Target, a carboxypeptidase family protein from Actinoplanes: MARPLTPPTQRAGRVVDTSGRPVPYAIVVIVSGSVPMPEIALRTDADGRFGLRLPPGIFTLRAHGPDGSGDTAVEAGTAGDEIVITITPQTVAEGE

Starting binder, a nanobody: QVQLQESGGGLVQAGGSLRLSCAASGRTDSIDLMGWFRQAPGTEREFVAAIDIEGDIIYYADSVKGRFTISIDKAKNTVYLQMNSLKPEDTAVYYCAAYRFISIGEQTAYWGQGTQVTVSS

The site consisted mostly of target strands, including Tyr25 to Ile27, Leu42, Arg43, Arg49 to Leu52 and His64, along with loop residues such as Glu39 to Ala41. The nanobody initially laid CDR2 against the target's Tyr25 stretch and CDR3 across its Glu39 to Gly51 region, with framework residues also contributing. Numbering is sequential along each chain and follows no antibody scheme. All structures and binding outcomes here were computed, not measured.

Given Tyr59→Asn/Tyr99→His, the binder was predicted to bind worse. Tyr59 had hydrogen-bonded to the backbone of target Tyr25 and rested along Tyr25 to Ile27, while Tyr99 had bonded to the backbone of target Glu39 and touched Ala41. The mutant could not be placed reliably, so its contacts were unknown, and neither mutation could be blamed alone. The starting design remained the current lead.

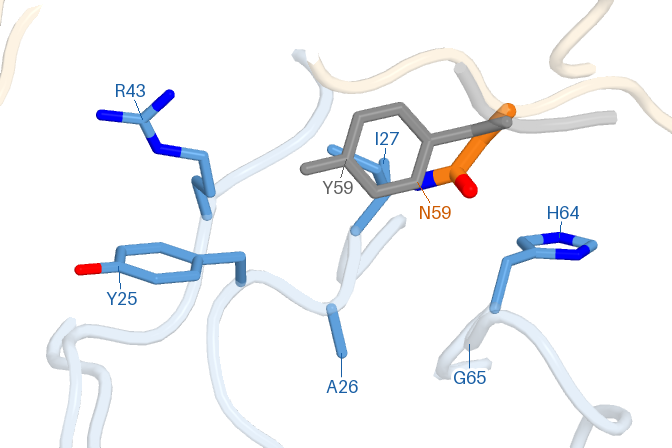
Tyr59→Asn near target Tyr25, Ala26, Ile27 and His64, with the old side chain gray, the new one orange and target residues blue. The close-ups each come from a single predicted structure, whose polar contacts are dashed; the text goes by what most predictions agree on, which may be fewer bonds.

Next came Gly105→Tyr in CDR3, which helped predicted binding. The glycine had made a backbone-to-backbone hydrogen bond with target Gly51. Tyrosine instead lay against Gly51 and reached target Gln10, suggesting that there was useful room for a side chain here. This mutant became the current lead.

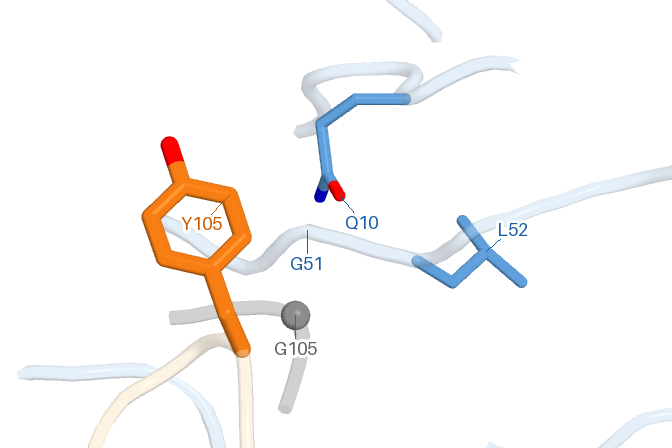
Gly105→Tyr beside target Gln10, Gly51 and Leu52.

Under Phe101→Trp/Tyr105→Thr, the modelled interaction was strongly disfavoured. Tryptophan retained phenylalanine's contacts with target Leu42 and Arg43, added Ile27 and Ala41, and hydrogen-bonded to the Ala41 backbone. Threonine kept target Gln10 but lost Gly51, and binder Phe37 came away from target Val29. The tryptophan's extra contacts looked attractive, but the pair was dropped, with no way to divide the blame.

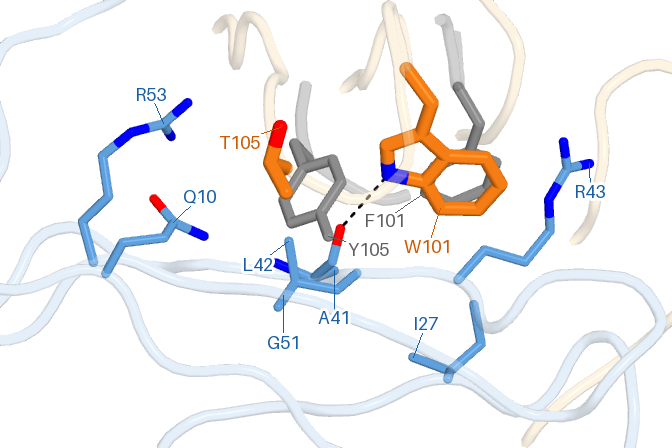
Phe101→Trp/Tyr105→Thr among target Gln10, Ile27, Ala41, Leu42, Arg43 and Gly51.

With Gly55→Arg in CDR2, the binder was expected to bind better. Glycine had made no lasting contact, whereas arginine leaned on target Tyr25, though it also sat near the like charge of target Arg43. Binder Asp52 gained a salt bridge to that same Arg43, binder Ile57 reached target Pro66, and binder Tyr59 lost target Ala26. The new packing and salt bridge plausibly outweighed any repulsion, and Arg55 joined Tyr105 in the current lead.

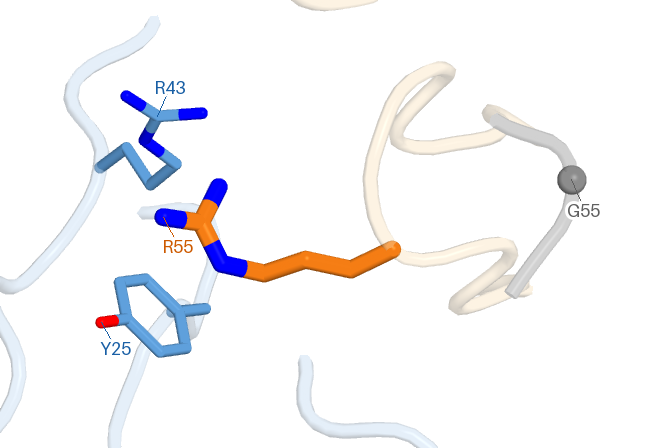
Gly55→Arg near target Tyr25 and Arg43, with the old binder laid onto the new pose.

Consider Ile104→Leu, which left predicted binding about the same. Isoleucine had touched target Asp45, Arg49 and Phe50; leucine touched Phe50 and Gly51, and binder Tyr105 picked up target Leu52. Both isomers made a backbone hydrogen bond with target Gly51, which may have mattered more than side-chain branching. Ile104 stayed.

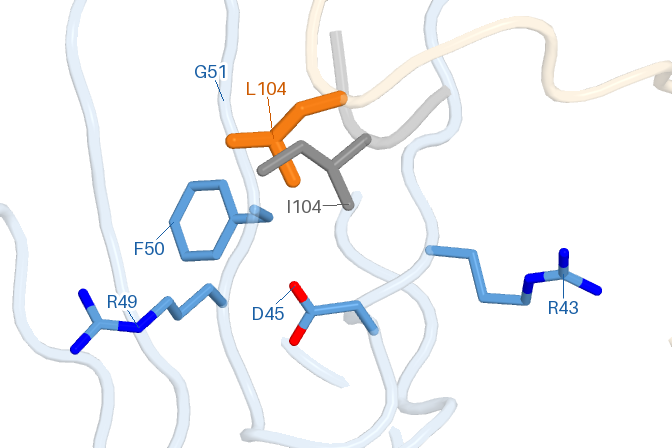
Ile104→Leu beside target Asp45, Arg49, Phe50 and Gly51.

Under Ile58→Met, the computed interaction was essentially unaffected. Either side chain at this CDR2 position only grazed target Pro66. A new backbone hydrogen bond from binder Tyr60 to target His64 brought no evident benefit, and the mutation was not kept.

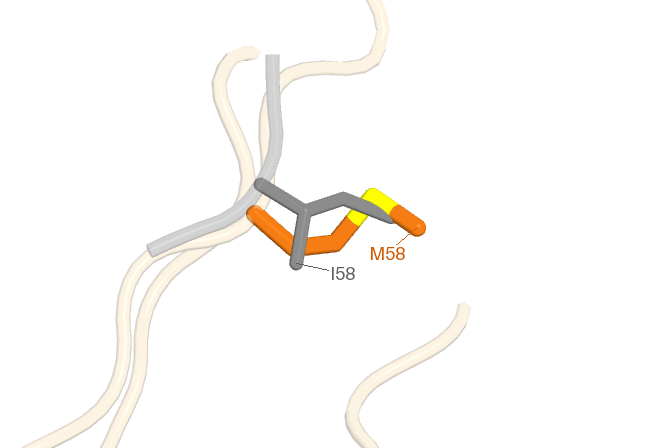
Ile58→Met, with no target residue near enough to draw.

Given Arg55→Leu/Tyr105→Ser, the binder was predicted to bind much as before. Leucine still lay against target Tyr25, without putting a positive charge near Arg43, while serine held on to target Gly51 and gave up Gln10. Apparently neither the arginine's charge nor the tyrosine's ring was essential, although opposing effects could have cancelled. The current lead was unchanged.

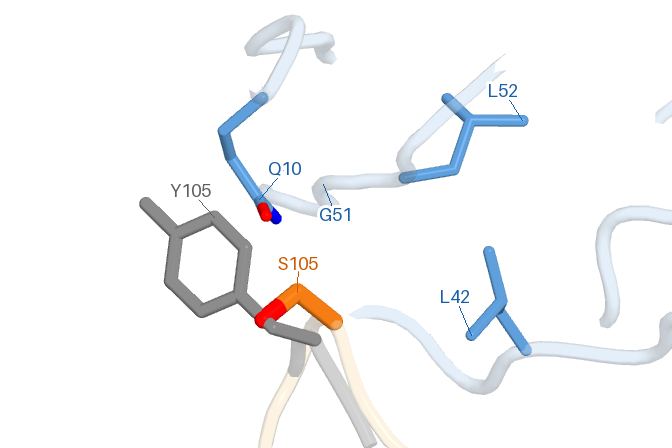
Tyr105→Ser near target Gln10, Leu42, Gly51 and Leu52.

As for Tyr105→Arg, it made no real difference to modelled binding. Arginine met target Gln10 and Gly51 just as tyrosine had, so a flexible, charged side chain seemed able to stand in for an aromatic one. It was not carried forward.

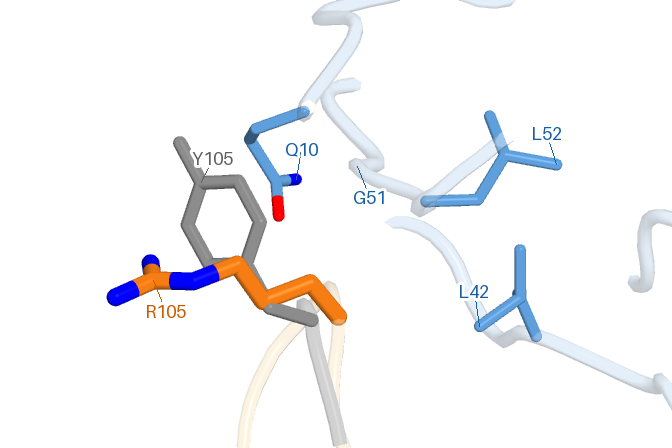
Tyr105→Arg near target Gln10, Leu42, Gly51 and Leu52.

Under Tyr59→Lys/Tyr99→Leu, the predicted interaction was disfavoured. Lysine preserved the hydrogen bond to the backbone of target Tyr25 and touched several neighbouring residues, but no longer His64. Leucine, which has no hydroxyl, lost the bond to the backbone of target Glu39 and moved from Ala41 to Leu42 and Arg43. Binder Ile57 also lost target Pro66. Gains elsewhere, including hydrogen bonds from binder Arg55 to target Tyr25 and from binder Lys65 to the backbone of target Pro66, evidently did not compensate. Both tyrosines stayed, and at least one appeared important.

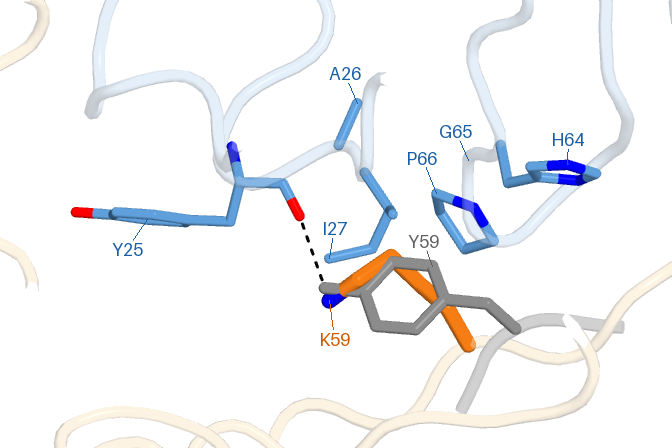
Tyr59→Lys among target Tyr25, Ala26, Ile27, His64, Gly65 and Pro66.

With Tyr105→Phe, the binder was expected to bind about equally well. The ring still touched target Gln10 and Gly51 and added Leu52, while binder Ile104 lost target Arg49. The hydroxyl thus looked dispensable, but the current lead kept its tyrosine.

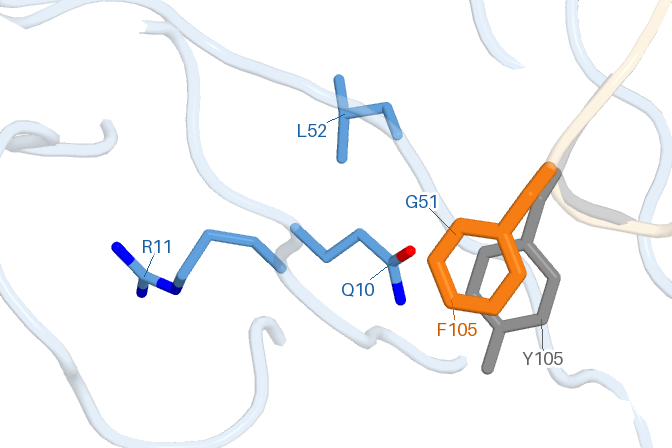
Tyr105→Phe beside target Gln10, Arg11, Gly51 and Leu52.

Then came Tyr105→Ser/Gln107→Ser, which improved predicted binding. Gln107 had only skimmed target Ile40, Ala41 and Leu42, whereas the shorter Ser107 hydrogen-bonded to the Ala41 backbone. Ser105 kept target Gly51 but not Gln10, and binder Phe101 gained target Ile27. The new bond was a plausible cause, since Ser105 had earlier been part of a neutral pair, but Gln107→Ser was never tested alone. Both serines entered the current lead alongside Arg55.

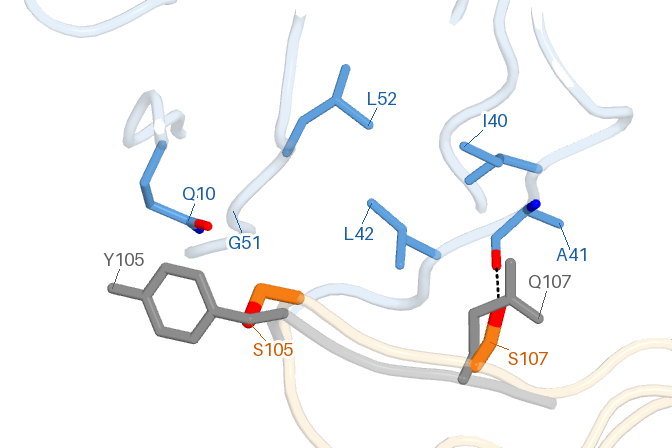
Tyr105→Ser/Gln107→Ser with target Gln10, Ile40, Ala41, Leu42 and Gly51.

Under Ser30→Ile/Ile104→Pro, the modelled interaction hardly changed. Position 30 in CDR1 had no stable contact in either form. Proline kept target Asp45 and the backbone bond with Gly51 but lost Arg49 and Phe50. Meanwhile, binder Ser105 gained hydrogen bonds to target Gln10 and the Gly51 backbone, and binder Phe37 met target Val29. These gains may have balanced the lost packing, and neither mutation was retained.

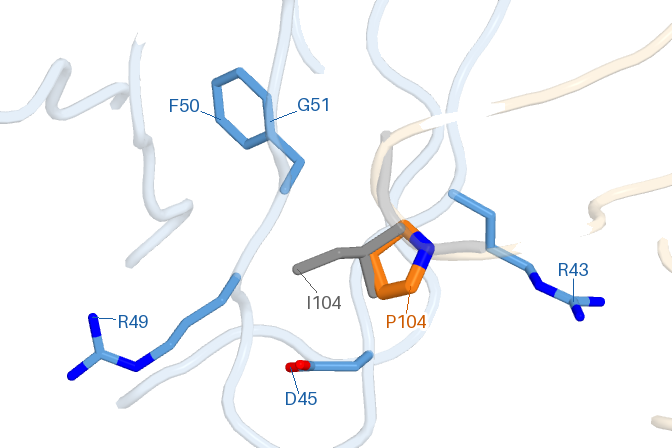
Ile104→Pro beside target Asp45, Arg49, Phe50 and Gly51.

Given Phe101→Asn, the binder was predicted to bind far worse. The phenyl ring had spanned target Ile27, Leu42 and Arg43, while the small, polar asparagine scarcely reached Arg43. Binder Tyr99 and Ile104 also lost their hydrogen bonds to the backbones of target Glu39 and Gly51, respectively. A new salt bridge between binder Arg45 and target Glu39 did not make up for this. Phe101 was kept, and it probably both covered nonpolar surface and positioned the rest of CDR3.

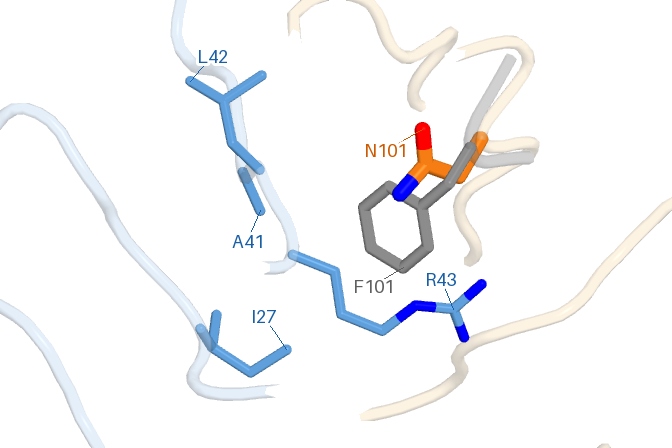
Phe101→Asn among target Ile27, Ala41, Leu42 and Arg43.

Take Ile58→Leu, which did not appreciably change computed binding. Isoleucine had brushed target Pro66, and leucine made similarly faint contact with Gly65 and Pro66, while binder Ile57 lost target Tyr25. As with methionine, the position seemed peripheral, and Ile58 stayed.

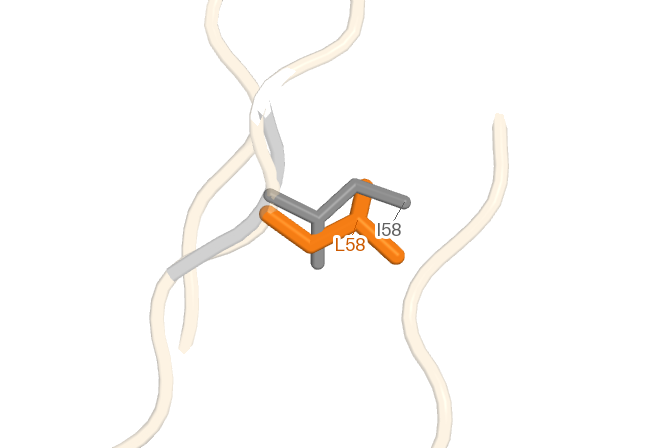
Ile58→Leu, with no target residue close enough to show.

Under Asp56→Gly, the predicted interaction was about the same. Neither residue engaged the target consistently, which may explain why removing a charge from this CDR2 position mattered so little. The mutation was left out.

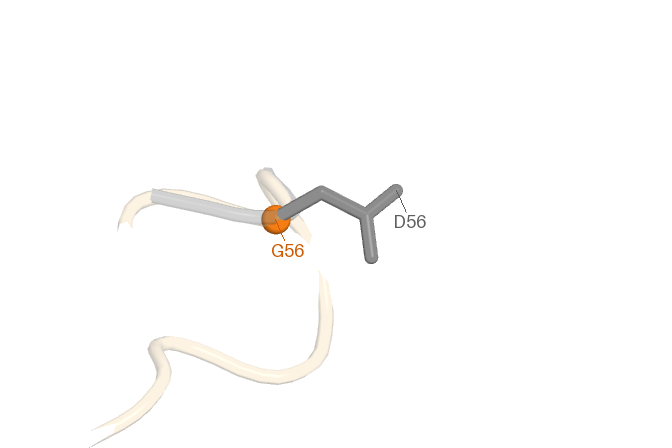
Asp56→Gly, with no target residue within drawing range.

With Asp32→Glu/Tyr59→Gly, the binder was expected to bind far worse. In CDR1, the longer glutamate turned a marginal contact with target Arg43 into a salt bridge. Glycine, however, gave up the bond to the backbone of target Tyr25 and the packing against Ile27, His64 and Gly65, leaving only a trace of contact with His64. The pose shifted: binder Asp62 lost target Ser69 and Gln90, and binder Phe101 lost target Ile27, while framework residues gained contacts with target Glu39 and Val29. Removal of the tyrosine was the likelier cause, though it was not isolated. The pair was dropped.

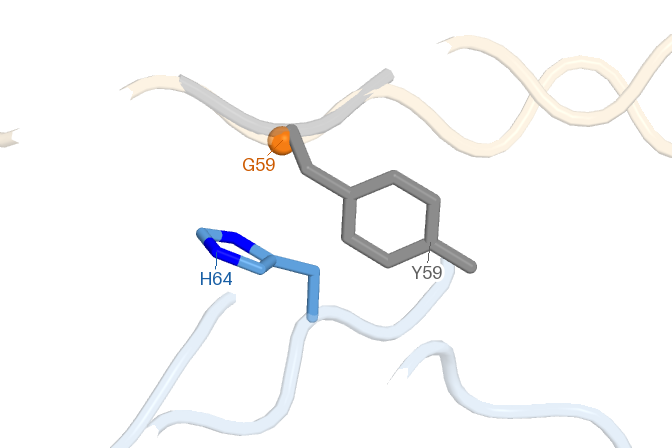
Tyr59→Gly near target His64, with the old binder laid onto the new pose.

The best design overall carried Gly55→Arg/Gly105→Ser/Gln107→Ser. It had a confidently modelled interface and was predicted to bind far better than the starting nanobody.

Its sequence: QVQLQESGGGLVQAGGSLRLSCAASGRTDSIDLMGWFRQAPGTEREFVAAIDIERDIIYYADSVKGRFTISIDKAKNTVYLQMNSLKPEDTAVYYCAAYRFISISESTAYWGQGTQVTVSS

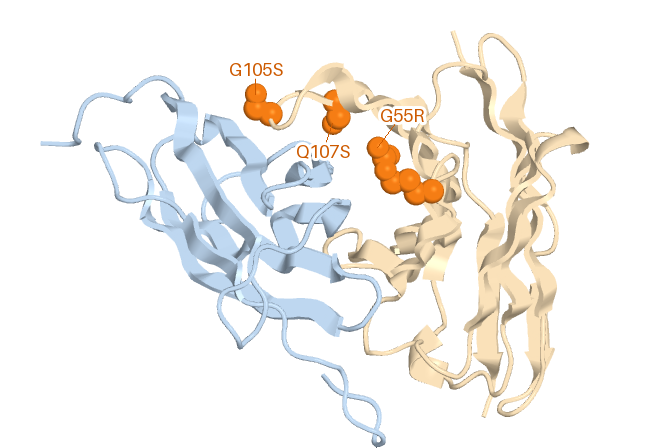
The whole final complex, with the target pale blue, the binder pale orange and the side chains that differ from the start as orange spheres.

For this target, the predictions favoured aromatic packing combined with hydrogen bonds to exposed backbone. The clearest case was phenylalanine at binder position 101, lying over target Ile27, Leu42 and Arg43. They also favoured keeping binder Tyr59 and Tyr99, which bonded to the backbones of target Tyr25 and Glu39, though these were only changed in double mutants. Around that core, the preferred binder had a side chain at 55 long enough to reach target Tyr25, Asp52 paired with target Arg43, and a backbone at 104 able to bond with target Gly51. Small serines at 105 and 107 were favoured together, the latter bonding to the backbone of target Ala41.

Binder positions 104 and 105 accepted varied side chains, and the mutations at 30, 56 and 58 offered no predicted gain. The changes to avoid were a small polar residue at 101, tryptophan there combined with threonine at 105, and the pairs that removed Tyr59. Several of those mutants gained a hydrogen bond or salt bridge and still had weaker predicted binding, so a new contact was worth judging only alongside what the rest of the interface lost.